The starting design was an antibody Fv set against NrdI, a protein from Staphylococcus aureus.

The target's sequence: MKIIYFSFTGNVRRFIKRTELENTLEITAENCMEPVHEPFIIVTGTIGFGEVPEPVQSFLEVNHQYIRGVAASGNRNWGLNFAKAGRTISEEYNVPLLMKFELHGKNKDVIEFKNKVGNFNENHGREKVQSY

The starting Fv: VH: EVQLVESGGGLVQPGGSLRLSCAASGFLLIDYTMNWVRQAPGKGLEWVGQIRSLALLSTTHYAESVKGRFTISRDDSKNSLYLQMNSLKTEDTAVYYCARFGGLLNKDDYWGQGTTVTVSS VL: DIVMTQTPLSLSVTPGQPASISCKSSQSLVGNSGKTFLNWVLQKPGQSPQRLIYEASNRDSGVPDRFSGSGSGTDFTLKISRVEAEDVGVYYCMQTKGLPTFGQGTKLEIK

Predicted structure:
Amino acid sequence: MKIIYFSFTGNVRRFIKRTELENTLEITAENCMEPVHEPFIIVTGTIGFGEVPEPVQSFLEVNHQYIRGVAASGNRNWGLNFAKAGRTISEEYNVPLLMKFELHGKNKDVIEFKNKVGNFNENHGREKVQSY
Amino acid sequence: EVQLVESGGGLVQPGGSLRLSCAASGFLLIDYTMNWVRQAPGKGLEWVGQIRSLALLSTTHYAESVKGRFTISRDDSKNSLYLQMNSLKTEDTAVYYCARFGGLLNKDDYWGQGTTVTVSS
Amino acid sequence: DIVMTQTPLSLSVTPGQPASISCKSSQSLVGNSGKTFLNWVLQKPGQSPQRLIYEASNRDSGVPDRFSGSGSGTDFTLKISRVEAEDVGVYYCMQTKGLPTFGQGTKLEIK
Repeated sequence: MKIIYFSFTGNVRRFIKRTELENTLEITAENCMEPVHEPFIIVTGTIGFGEVPEPVQSFLEVNHQYIRGVAASGNRNWGLNFAKAGRTISEEYNVPLLMKFELHGKNKDVIEFKNKVGNFNENHGREKVQSY
Repeated sequence: EVQLVESGGGLVQPGGSLRLSCAASGFLLIDYTMNWVRQAPGKGLEWVGQIRSLALLSTTHYAESVKGRFTISRDDSKNSLYLQMNSLKTEDTAVYYCARFGGLLNKDDYWGQGTTVTVSS
Repeated sequence: DIVMTQTPLSLSVTPGQPASISCKSSQSLVGNSGKTFLNWVLQKPGQSPQRLIYEASNRDSGVPDRFSGSGSGTDFTLKISRVEAEDVGVYYCMQTKGLPTFGQGTKLEIK
């Protein structure tokens, strides 16, 4: 399963690096409009009042048909808006919100994410998977 | 509460310069594409230009009618958007609005109250 | 460079009667996502522009249900089922698929 991610301040990048997953792609201003043509899980930060970063929106405009799940990083100081970009993407494309984590995540968050990605690989071929 | 407040309009002679400001509150300008739109007296709305978010490298785009004369910039410390207008012409006379337009996933639309620029001899 | 063409440019309507405004784009406003990047914007006398409809047919919060948007691709319509005095102003179609552009505007007046 391909992992597509966007990192504002390096938090998401550090989280993904700690997973040691190999099939990863960081969204940049330069590649955010490139098609990927394969299933992916997206991992993103949150901006403003829990909104989706512009590069992530550009990427999904092109690649939305391949999204299979989402995870989101945020700051708990935003309260109800904590990691809300993940919920927004999950609801728009009817894909599971796999998890939310704070900043670069704790070691338990990295382990949880790897397990959820592994379960997704076992269930490859399902149209959608709910995760709570 | 989101607010956009334009300022800096006034009377200027042809060939002159003027800088408009748009102060934003309730969100960070660096996170969004921001637009300038103008409306000449008795005429329709005309898009002037935009500046993209910092994550999209703050690239700027302009309508052909203003390209080379107008420059959009942002001051992140003041959360303010600017329109520098040089080599002004009488046809640049308009009310100028700053706006944040809804997009693919972030649907909200915001307009300021406008500021009036008059280019006259 | 997406050109937006509105018809009519002026409309005079008896209160309580329907109104219809057409907008055509020079190219499809359907994005790769399948969404349609067409908005309807109203500017009431002495006011800033305010969006009424987004994605061709979705009413913004607080917009009365007598307003409806329809169409897809390049042909769009805004309908007002029963025009009221408060509906006077200039209506613009606007696209955001590319760099934003507006139609010429349709001035709605009450007879």

Every structure here was modeled, and every effect on binding is an estimate that no experiment has tested. Numbering is sequential along each chain; antibody residues are marked VH or VL, and unmarked residues are NrdI's.

CDR-H1 lay along the target loop bearing Ile47 and Glu51, where VH Arg100 formed a salt bridge to Glu51. VH Thr33 and VH Ser53 hydrogen-bonded to Glu54, while VH Leu105 nestled among Val52, Gln57, Glu92 and Tyr93. CDR-L1 met the helical residues Glu61, His64 and Glu92. Each variant was built on the running best and compared with it.

We begin in CDR-L1 with VL Asn32Val, which was predicted to be tolerated, without gain. Valine kept the backbone hydrogen bond to Glu61, lost the one to His64 and added contact with Val62, apparently an even trade.

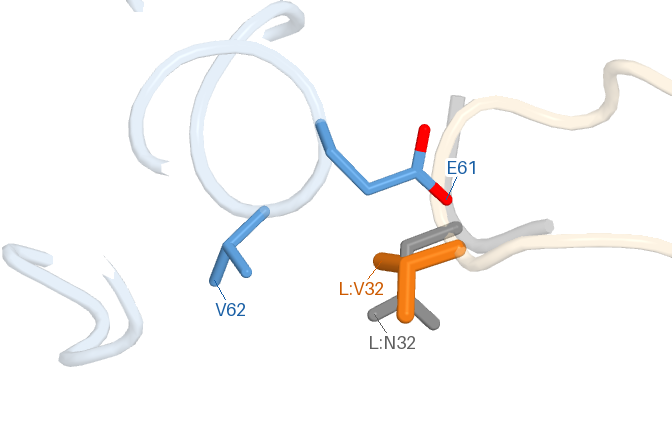
VL Asn32Val beside Glu61 and Val62, with the old side chain gray, the new one orange and target residues blue. Dashes in these pictures mark polar contacts in a single prediction; the text counts only contacts that most of the models share.

For VL Lys97Leu, in CDR-L3, the predicted effect was neutral. Neither side chain made lasting contact with NrdI, which probably explains why removing the charge mattered little.

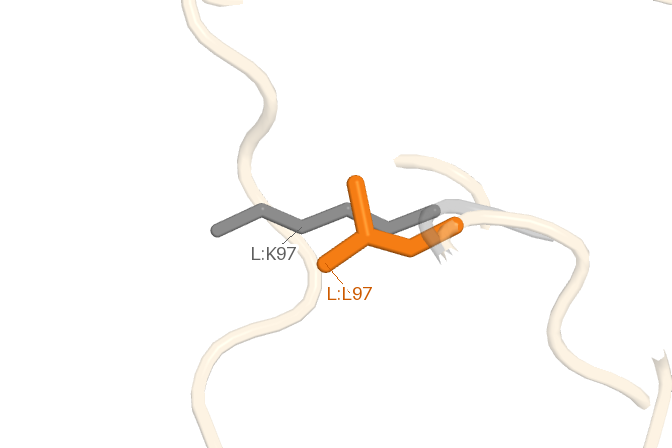
VL Lys97Leu, with no target residue near enough to show.

The next variant paired VH Thr33His, in CDR-H1, with VL Asn32His, and was expected to reduce affinity sharply. The antibody adopted a different pose. VH Thr33's hydrogen bonds to Glu54 vanished, and its replacement lay against Asn94; VL His32 left Glu61 and His64 for Val52, Gln57, Thr88 and Glu92. A ring may not have fitted where threonine's small hydroxyl served Glu54, but neither mutation was tried alone.

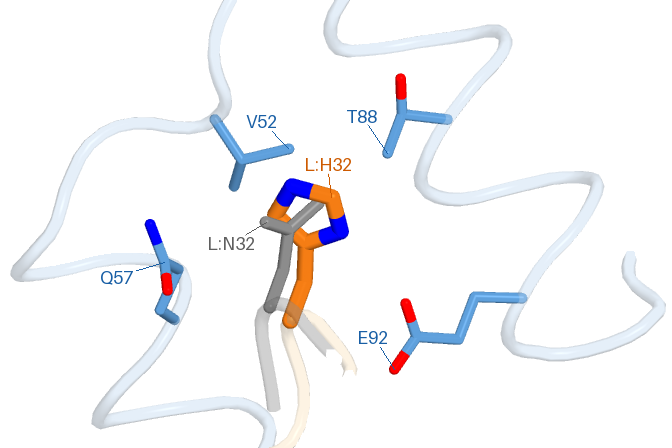
VL Asn32His near Val52, Gln57, Thr88 and Glu92, with the old binder laid onto the new pose.

VL Asn32Tyr was expected to leave affinity about unchanged. Tyrosine preserved both backbone hydrogen bonds, to Glu61 and His64, and also reached Val62. Bonding through the main chain may be why this position accepted both valine and tyrosine.

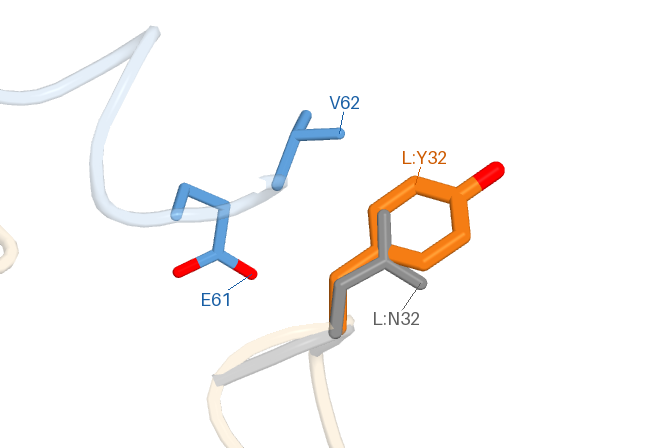
VL Asn32Tyr beside Glu61 and Val62.

Over in CDR-H1, VH Tyr32Asn was predicted to be tolerated. Asparagine gave up the ring's packing against Ile47 and Glu51 but still hydrogen-bonded to Glu51. New contacts from VH Leu28 to Gly48 and Phe49 may have compensated. The starting design remained the running best.

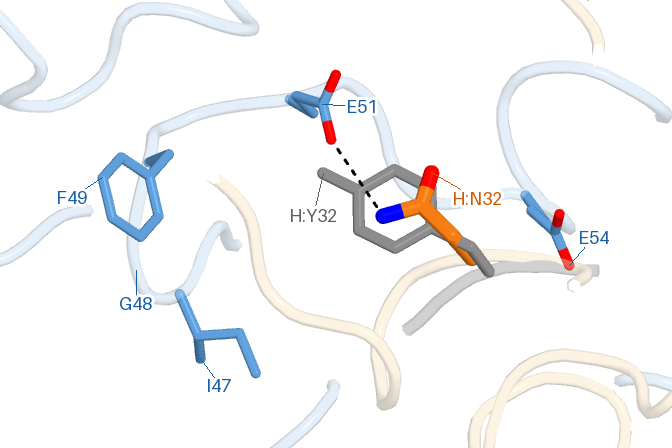
VH Tyr32Asn with Ile47, Gly48, Phe49, Glu51 and Glu54.

Then came VH Asp31Glu in CDR-H1 together with VH Asp108Asn in CDR-H3. The predicted effect was positive, and both were carried forward. VH Asp31 had rested only against Ile47; the longer glutamate also reached Phe8 and hydrogen-bonded to the backbone of Gly48. VH Asp108 had held a negative charge close to Glu51, whereas the neutral asparagine merely brushed it. Better reach and reduced repulsion are both plausible causes, and this variant could not separate them.

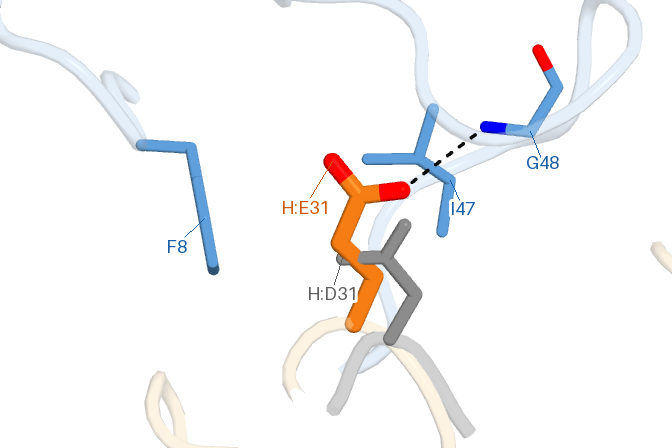
VH Asp31Glu beside Phe8, Ile47 and Gly48.

VH Gly103Leu, in CDR-H3, was predicted to be advantageous and joined the running best. Leucine, like glycine, only grazed Gln57, so its own contacts offered no explanation. Elsewhere, VH Asn108 gained a hydrogen bond to Glu51 and VL Ser33 met His64, while VH Leu104 lost a backbone bond to Gln57. Replacing a flexible glycine may have steadied the loop.

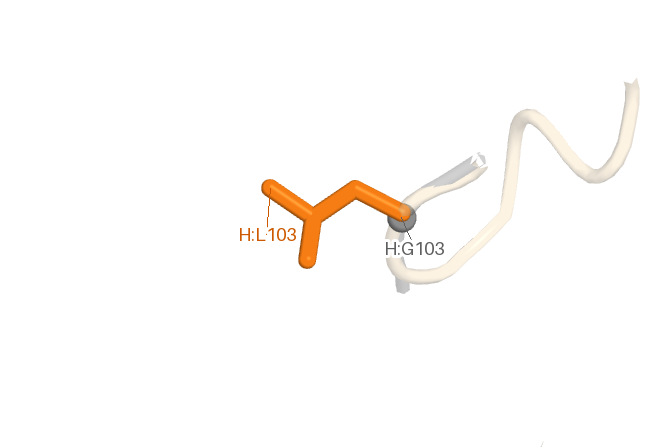
VH Gly103Leu, with no target residue close enough to draw.

In the same loop, VH Arg100His was expected to reduce affinity and was set aside. The salt bridge to Glu51 disappeared, leaving histidine in faint contact with Glu54. Shorter and mostly uncharged, histidine was presumably a poor substitute at this acidic patch.

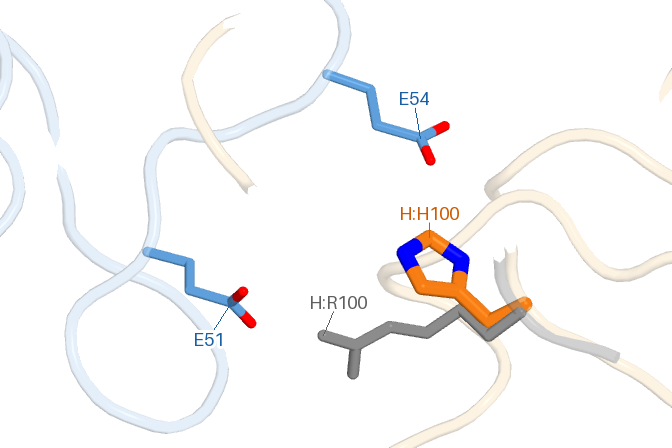
VH Arg100His with Glu51 and Glu54.

With VL Phe37Asn, in CDR-L1, predicted binding hardly moved, and the running best stood. The ring had only skimmed Glu61 in that design, so there was probably little to lose when asparagine made no steady contact.

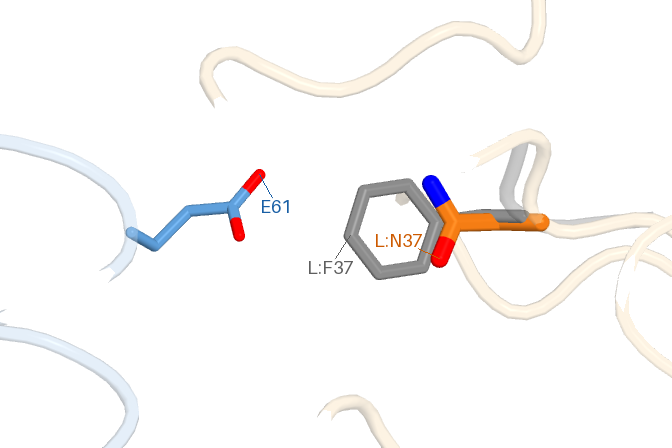
VL Phe37Asn near Glu61.

VH Gly26Thr, in CDR-H1, was expected to enhance affinity slightly, and it was kept. Both residues made only glancing contact with Phe49. VH Asn106 gained packing against Gln57, but that had also happened in the two preceding variants, so the contacts left this small benefit unexplained.

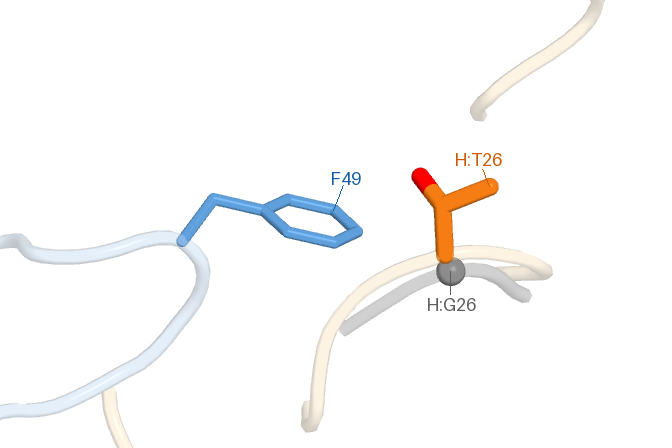
VH Gly26Thr near Phe49.

Further along that loop, the predicted effect of VH Glu31Trp was negative. Tryptophan covered Phe8, Ile47 and Gly48, yet glutamate's hydrogen bond to the Gly48 backbone was lost, as was one from VH Tyr32. The larger surface apparently could not repay those polar contacts.

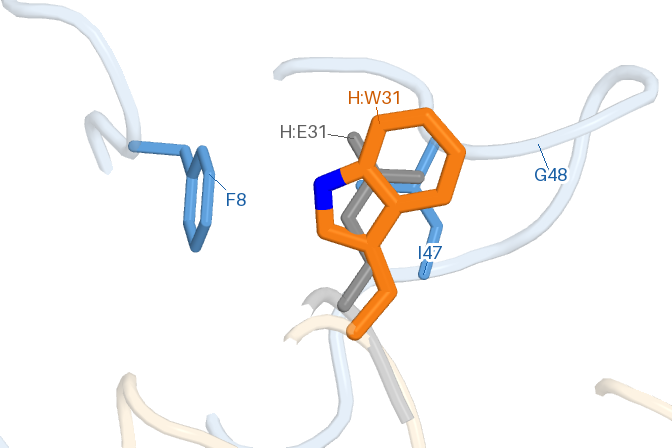
VH Glu31Trp beside Phe8, Ile47 and Gly48.

Back in CDR-L1, VL Phe37Tyr was predicted to be tolerated but no better, and was not retained. A hydrogen bond to Glu61, which tyrosine's hydroxyl can donate, replaced packing against that residue, while VH Leu105 lost contact with Tyr93. Given the asparagine result, this position seemed undemanding.

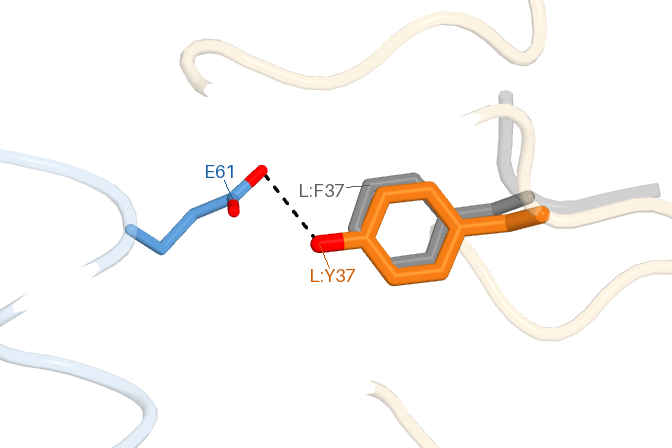
VL Phe37Tyr beside Glu61.

VH Leu104Ile, in CDR-H3, had a neutral predicted effect, so leucine stayed. The differently branched side chain lay against Glu92 instead of Gln57, seemingly exchanging one contact for another of similar worth.

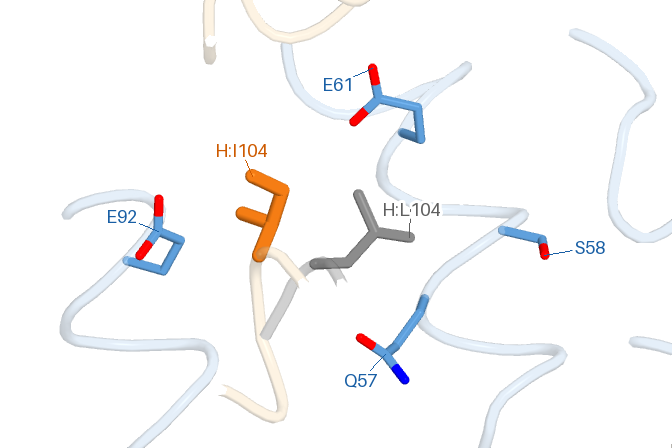
VH Leu104Ile with Gln57, Ser58, Glu61 and Glu92.

VL Ser33Arg, in CDR-L1, was predicted to be damaging. Arginine gained a salt bridge to Glu92, a hydrogen bond to its backbone and contact with Tyr93. However, serine's side-chain bond to Glu61 was lost, and VH Leu105 parted from Tyr93. Perhaps the new bridge added little because VL Lys35 already paired with Glu92, whereas the small hydroxyl suited Glu61.

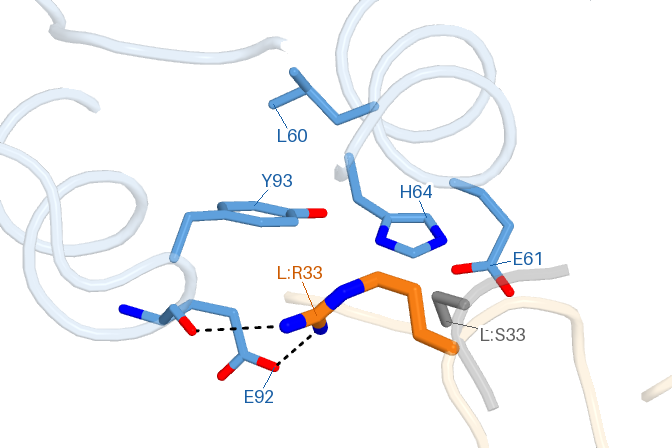
VL Ser33Arg among Leu60, Glu61, His64, Glu92 and Tyr93.

VH Glu31Tyr, in CDR-H1, was expected to reduce affinity slightly. Tyrosine retained the packing against Phe8 and Ile47 but, like tryptophan, cost both hydrogen bonds to the Gly48 backbone. VH Asn108 also lost its bond to Glu51. The shared loss suggested that bonding to Gly48 mattered more here than aromatic bulk.

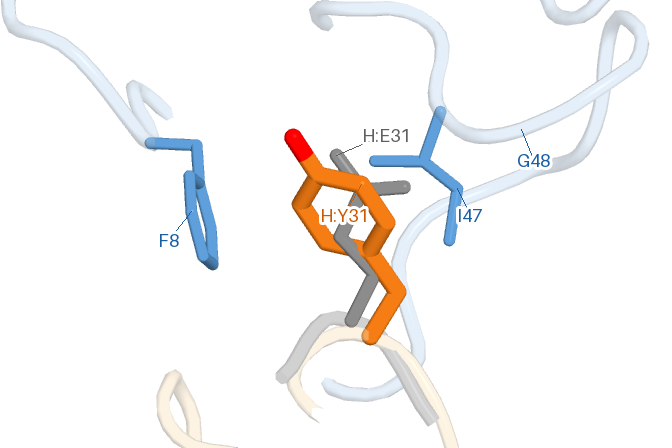
VH Glu31Tyr beside Phe8, Ile47 and Gly48.

The best design overall therefore carried VH Gly26Thr, VH Asp31Glu, VH Gly103Leu and VH Asp108Asn, with VL unchanged. It was predicted to bind far better than the start, through a confidently modeled interface.

Its sequence: VH: EVQLVESGGGLVQPGGSLRLSCAASTFLLIEYTMNWVRQAPGKGLEWVGQIRSLALLSTTHYAESVKGRFTISRDDSKNSLYLQMNSLKTEDTAVYYCARFGLLLNKNDYWGQGTTVTVSS VL: DIVMTQTPLSLSVTPGQPASISCKSSQSLVGNSGKTFLNWVLQKPGQSPQRLIYEASNRDSGVPDRFSGSGSGTDFTLKISRVEAEDVGVYYCMQTKGLPTFGQGTKLEIK

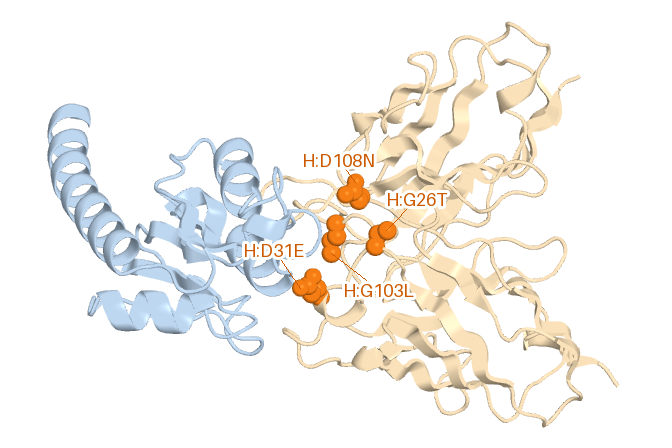
The final complex, with NrdI pale blue, the antibody pale orange and the side chains that differ from the start as orange spheres.

So what did NrdI want from a binder? The predictions favored positive charges and hydrogen-bond donors facing its glutamates: VH Arg100, VH Tyr32 and VH Asn108 at Glu51, VL Lys35 at Glu92, and small hydroxyls from VH Thr33 and VH Ser53 at Glu54 and from VL Ser33 at Glu61. They favored glutamate at VH 31, long enough to reach Phe8 and the Gly48 backbone. Nonpolar packing came from VH Ala55, VH Leu56, VH Leu57 and VH Leu105, though these, like VH Ser53 and VL Lys35, were never varied. Leucine at VH 103 and, slightly, threonine at VH 26 were preferred to glycine despite scant contact.

The predictions argued against aromatic rings at VH 31, histidine at VH 100 and arginine at VL 33, and most strongly against paired histidines at VH 33 and VL 32. An acid beside Glu51 was possibly unfavorable too. In these models, extra contacts did not pay when they cost the hydrogen bonds to Gly48 or serine's bond to Glu61.